# Mutating a nanobody against an Actinomycetes pentapeptide repeat protein

Target, a pentapeptide repeat protein from Actinomycetes: MTARNRLIALRNHATVTAEDFSGQDLTSIRTHTRFDRCTFAGADLRQATLDRCSFKMCDLSGANLRGASLRGVSLAGCDLRGADLRDTDLTGAHLGRVNTGIPPHGLTDVTGAMFDEAVLRDVRAEDVVGWPF

Starting nanobody, with both chains numbered sequentially: QVQLAETGGGLVQPGGARTLSCAASESDFSKYTMGWYRQAPGKPRELVAEIKAGGYKLYGDSLKGRFTISRDNAANTVNLQMNNLAPEDTALYYCNAWRYTEDGILHYWGQGTQVTVSS

The two are predicted to dock like this:
């Protein structure tokens, strides 16, 4: 079963832990899932609908999220370095840290991420490394 | 427990090139994020380059284009190719390795190798 098919088969509120989705084609995927310490490094998530998903301490470095819907998403403790977030809807997103006791682990890092035309209304971005706003 | 050994440091002329290598003693090497950091005297340690388990590469802001990170999972090594070196690149260069586990973070540092760019 492909990674795409496995994700779309999950029931709402499912938790996925320590799974590797790096480099996968997840374009236009629609899911309502809690991801914990998963990797999406370099994954293609263009036009995905990820509203109210939770990404806790996930690796999204270099992920292509252009045009994705991320309303109310939690990205706590995520590595977003170099991610493409252009044209996303991040209304109400929470990008706060996870307290691991081992800095910089648990800090959300958006260094080098692209935000052109992103909707950032009501985003909570306290202690986010590289936050450009 | 991972042991990391950096090699390839030394004295280099301005404009020169150098390759640093880091050998790891761990059979699960391919699961780790590997990185190179540097610390000049009196300055905080800073990221030079990082390569994820899946091969995605990240570079420090001012270093992109001159430095290239690569990994060889069969040899348990990560390399840093440094080109067009300048005196401001003089620093102690550290290899590191880290990964998440089910209940925590494994994180290891090498002893470092000195690169000195003469003026």

All structures and outcomes here are computed predictions, untested by experiment.

## Step 1: W98Y

Q: What happens when W98 in the binder's CDR3 becomes tyrosine?

A: The variant ranks far better and becomes the working design. Both rings lie against target H105. The new contacts appear nearby, where binder Y100, already resting on target R37 and M57, now also packs against H105 and hydrogen-bonds to it. The slimmer tyrosine may leave room for Y100 to reach the histidine while keeping a broad aromatic face of its own.

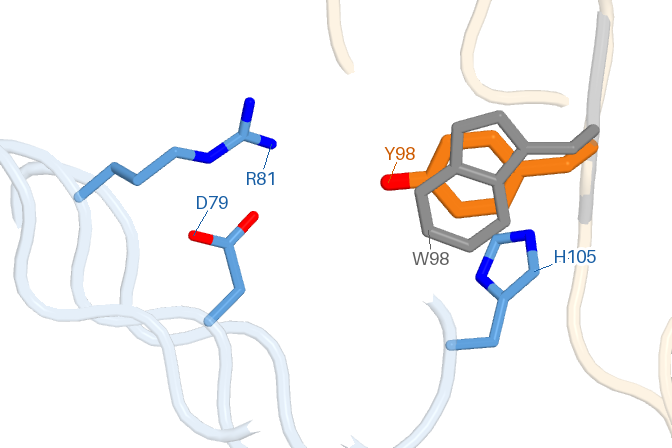
W98Y near target D79, R81 and H105, with the old side chain gray, the new one orange and target residues blue. Only one of the repeated predictions is pictured each time, with dashes for its possible hydrogen bonds; the text goes by what most predictions agree on, which may be fewer bonds.

## Step 2: E102A

Q: Does trimming the binder's CDR3 glutamate E102 to alanine make a difference?

A: It is predicted to be harmless but no help, so the working design keeps E102. The glutamate's hydrogen bond to target R37 involves the backbone, and alanine only grazes that arginine. Although an acid seems a natural partner for arginine, this one apparently contributes little.

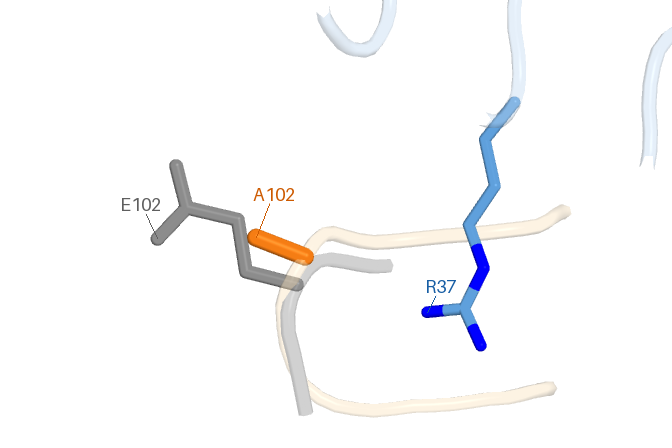
E102A beside target R37.

## Step 3: K52Y, L58Q and Y100W

Q: How does the binder fare with K52Y and L58Q in CDR2 and Y100W in CDR3?

A: It ranks far worse, and the mutations are dropped. K52 forms salt bridges with target D59 and D79, which neutral tyrosine cannot replace. L58 lies against target R81, a contact that may suit polar glutamine less, and tryptophan adds bulk at Y100's site. The variant has no reliable docked position, so these explanations remain guesses.

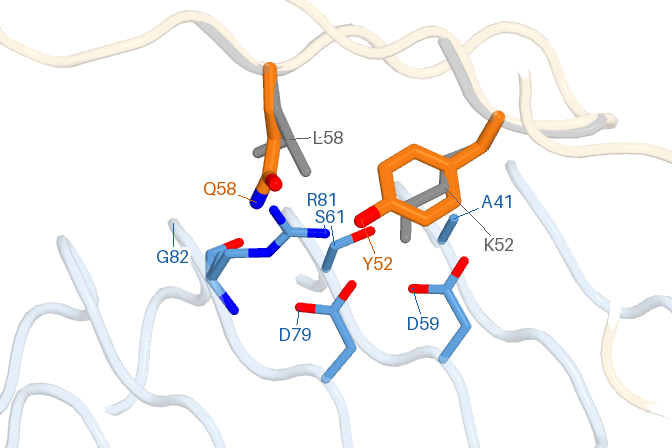
K52Y and L58Q, overlaid on the earlier design's pose, near target D59, S61, D79 and R81.

## Step 4: Y100Q, E102D and I105L

Q: What comes of making Y100Q, E102D and I105L together in the binder's CDR3?

A: Predicted affinity is much lower, and the working design stands. The shorter acid and the reshaped aliphatic residue are conservative changes, though binder I105 does touch target T100, I102 and H105. Removing the Y100 ring from target R37, M57 and H105 is the likelier cause, but it is not isolated, and the modelled complex is too uncertain to confirm it.

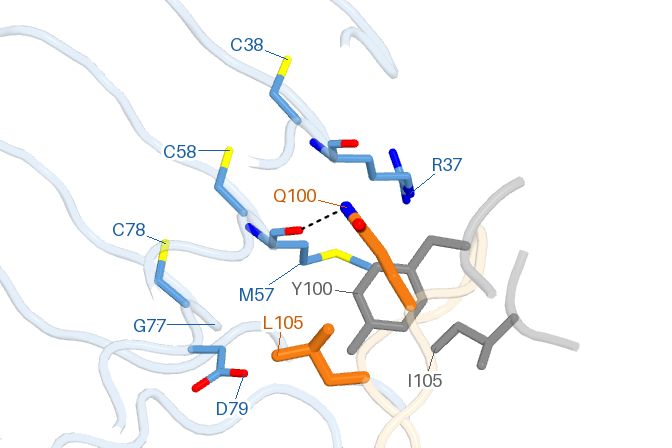
Y100Q and I105L with target R37, M57 and D79.

## Step 5: E50R, Y56M and Y100F

Q: What is the effect of combining E50R and Y56M in CDR2 with Y100F?

A: The variant scores far below the working design and is set aside. Binder E50 forms a salt bridge with target R81, so arginine could turn attraction into repulsion, even with acidic target D79 nearby. Methionine removes the flat ring covering target S61 and G62, and phenylalanine lacks Y100's hydroxyl. No dependable pose emerges to show which matters most.

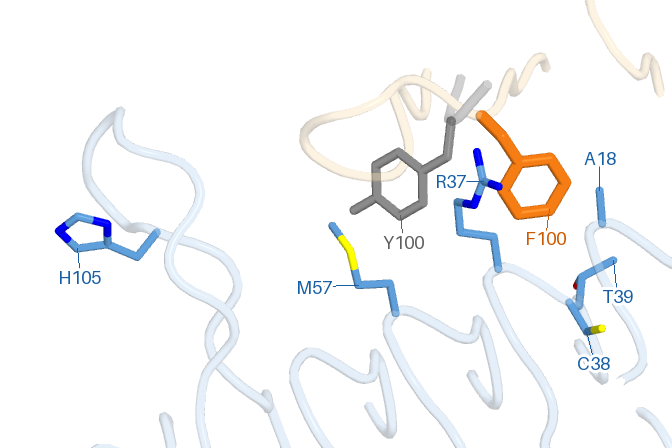
Y100F among target R37, M57 and H105.

## Step 6: Y98H

Q: How does histidine compare with tyrosine at binder position 98?

A: It is predicted to impair binding severely, so Y98 stays. This mutation alone leaves the binder without a convincing placement. Tryptophan and tyrosine both pack against target H105, whereas histidine may be too small or too polar to do the same job. Shrinking the ring is evidently not a general recipe.

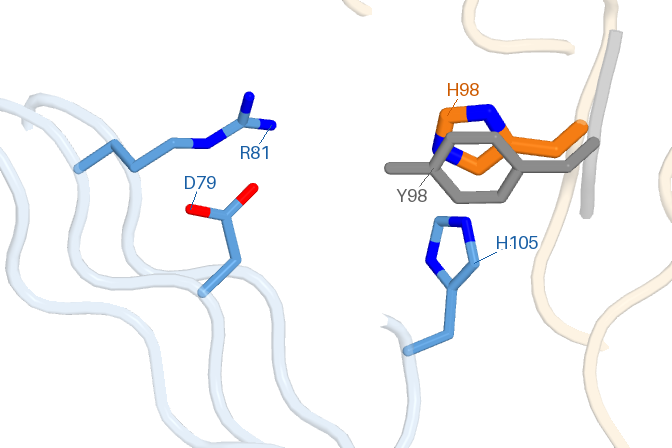
Y98H near target D79, R81 and H105.

## Step 7: G54T, Y56F and H107F

Q: Where do G54T and Y56F in CDR2, plus H107F in CDR3, leave the design?

A: It ranks much worse, and none of them is kept. Binder G54 only brushes target S22, but threonine adds bulk and restricts the backbone. Y56F keeps a ring for target S61 and G62 while losing the hydroxyl, and phenylalanine cannot make binder H107's hydrogen bond to target H105. With the docking unresolved, the causes cannot be separated.

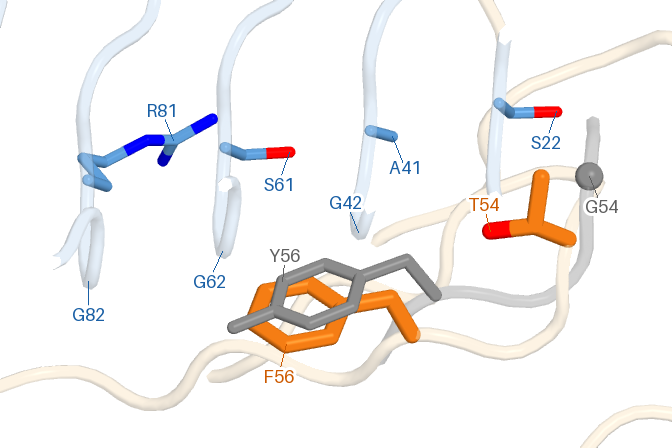
Y56F and G54T near target S22, A41, G42, S61 and G62.

## Step 8: E50L, Y56S and Y100M

Q: What follows from the binder mutations E50L, Y56S and Y100M?

A: Predicted affinity is far lower, so the working design is unchanged. Leucine cannot form a salt bridge with target R81, serine offers little surface to target S61 and G62, and methionine is a poor hydrogen-bonding partner for target H105. These losses could add up, although there is no trustworthy pose to inspect.

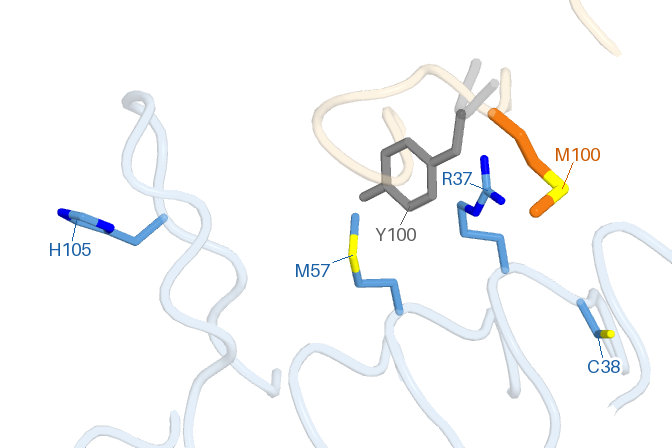
Y100M with target R37, M57 and H105.

## Step 9: Y98K and H107A

Q: How does the binder respond to Y98K and H107A in CDR3?

A: The pair is predicted to be very harmful and is discarded. Both original rings contact target H105. A flexible, charged lysine and a tiny alanine probably cradle it poorly, and the binder's position becomes uncertain. Step 6 suggests that losing Y98 could be enough, so this says little about H107.

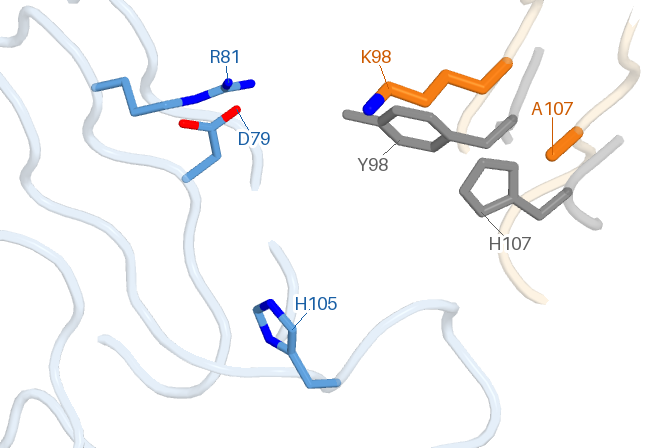
Y98K and H107A near target D79, R81 and H105.

## Step 10: E50V, Y56L and Y100D

Q: What do E50V, Y56L and Y100D do when combined in the binder?

A: They score well below the working design, a large drop, and are not carried forward. Valine gives up the charge facing target R81, and leucine replaces the ring over target S61 and G62. Aspartate might attract target R37, but it is probably too short and polar to cover target M57 and reach H105. No credible pose is available to test this.

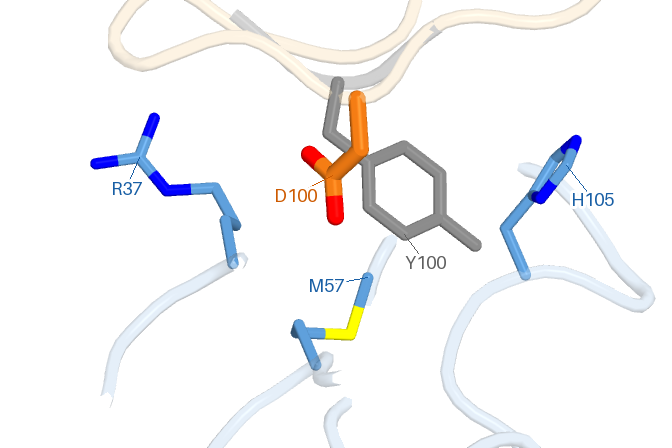
Y100D, overlaid on the earlier design's pose, with target R37, M57 and H105.

## Step 11: T33N, E102A and H107D

Q: What is the outcome of T33N in CDR1 together with E102A and H107D in CDR3?

A: The combination ranks better, and all three enter the working design. Binder position 33 has no consistent target contact before or after, and A102 retains the backbone hydrogen bond to target R37. D107 only skims target I102 and H105, giving up the histidine's hydrogen bond and packing, while binder I105 gains contact with target M57.

These contacts do not clearly explain the gain. E102A alone made little difference in step 2, which points to the other mutations or to their combined effect.

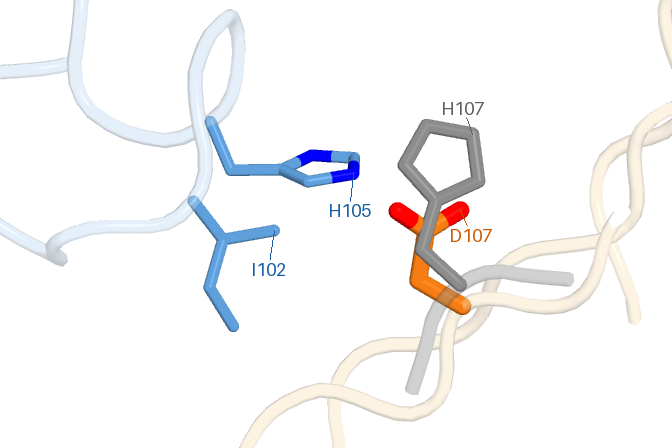
H107D beside target I102 and H105.

## Step 12: Y100L

Q: What happens when leucine alone replaces binder Y100?

A: The variant ranks worse, so Y100 remains. Leucine still rests on target R37 and M57, but both the packing and the hydrogen bond with target H105 disappear. Binder I105 also loses its contact with M57. A hydrophobic side chain seems to do part of the job, while tyrosine's length and hydroxyl probably let it span the whole site.

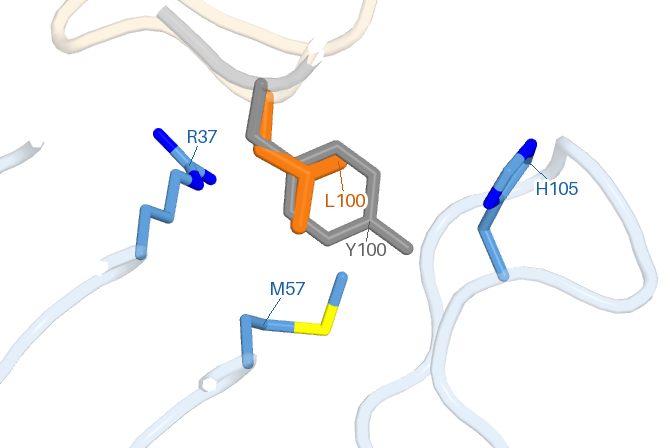
Y100L among target R37, M57 and H105.

## Step 13: A102D and I105A

Q: How do A102D and I105A in the binder's CDR3 affect the design?

A: They are predicted to improve binding, and both join the working design. D102 makes only glancing contact with target R37, and binder T101 loses its backbone hydrogen bond there. A105 still touches target T100 and H105 but no longer packs against M57 or I102.

Over in CDR2, binder Y56 now also covers target A41 and G42. A smaller residue at 105 may let the binder settle differently, or aspartate may be drawn toward R37 from a distance. Neither mutation is tested alone, so they share the credit.

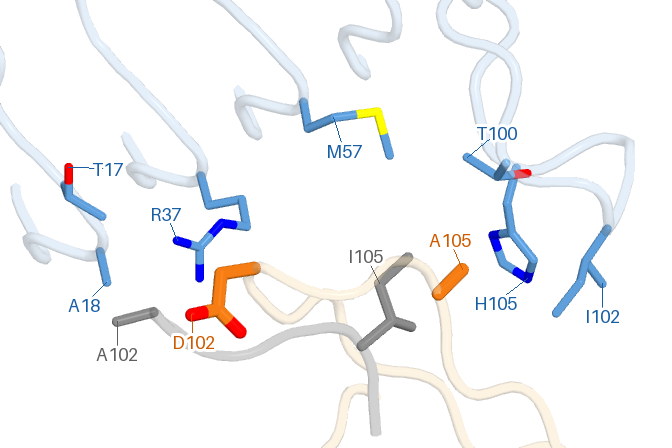
I105A and A102D near target R37, M57, T100, I102 and H105.

## Step 14: E50R and D102L

Q: What results from swapping two binder acids through E50R and D102L?

A: The design ranks far worse, and both acids are retained. D102 has only a faint contact with target R37, and alanine was tolerated there earlier. Suspicion therefore falls on E50R, which would put a positive charge opposite target R81. That remains an inference, since the mutations come together and the pose is unreliable.

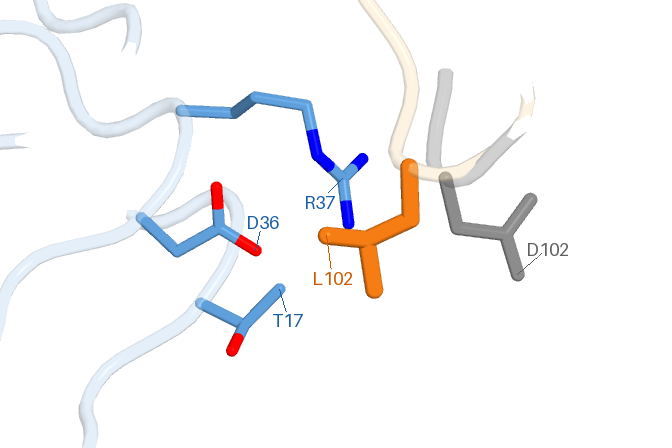
D102L, overlaid on the earlier design's pose, near target T17, D36 and R37.

## Step 15: Y56S, L58H and D102K

Q: How does the binder do with Y56S, L58H and D102K?

A: Its predicted affinity is much lower, and the working design is kept. Serine removes the ring lying across target A41, G42, S61 and G62. Histidine is more polar than L58, which now rests on target S61 and R81, and lysine could repel target R37. Any of these might contribute, as the variant cannot be placed with confidence.

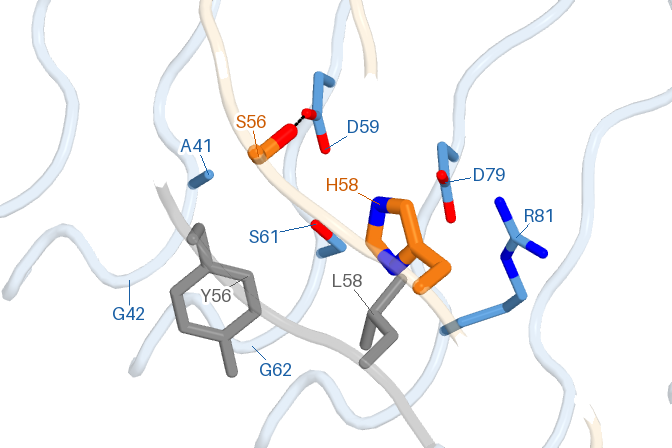
Y56S and L58H near target A41, G42, S61, G62 and R81.

## The resulting design

The best design is the one from step 13: QVQLAETGGGLVQPGGARTLSCAASESDFSKYNMGWYRQAPGKPRELVAEIKAGGYKLYGDSLKGRFTISRDNAANTVNLQMNNLAPEDTALYYCNAYRYTDDGALDYWGQGTQVTVSS

It carries T33N, W98Y, E102D, I105A and H107D, ranks far better than the start and has a confidently predicted interface. In this complex, binder D107 packs against target H105 and hydrogen-bonds to it.

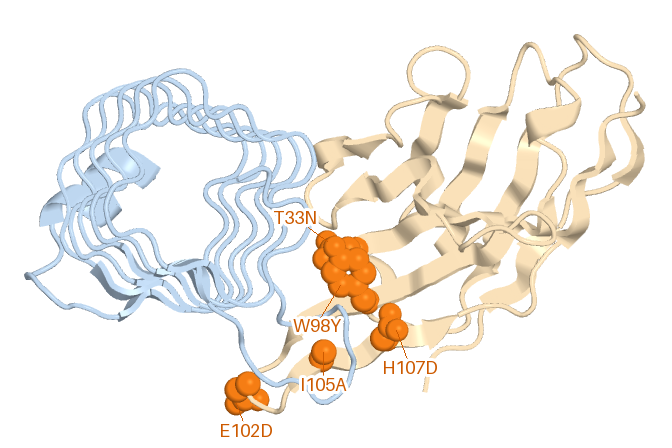
The final complex, with the target pale blue, the binder pale orange and side chains that differ from the start as orange spheres.

## What this target wants from a binder

The predictions favor tyrosines at binder positions 98 and 100, both against target H105, with Y100 also spanning target R37 and M57. Single mutations support these choices: tyrosine outranks tryptophan and histidine at 98, and leucine at 100. A small A105 and an acidic D107 complete the surroundings of target H105, though both arrived with other mutations.

In CDR2, the favored designs keep acidic E50 for target R81 and basic K52 for target D59 and D79. They also keep aromatic Y56 over the small target residues A41, G42, S61 and G62, and hydrophobic L58 against target S61 and R81. The evidence is less direct here, because these positions were only changed in combinations.

Binder position 102 appears more forgiving, accepting glutamate, alanine or aspartate. The predictions argue against replacing either CDR3 tyrosine and, more tentatively, against removing the Y56 ring, breaking the CDR2 salt bridges or placing positive charges opposite the target's arginines.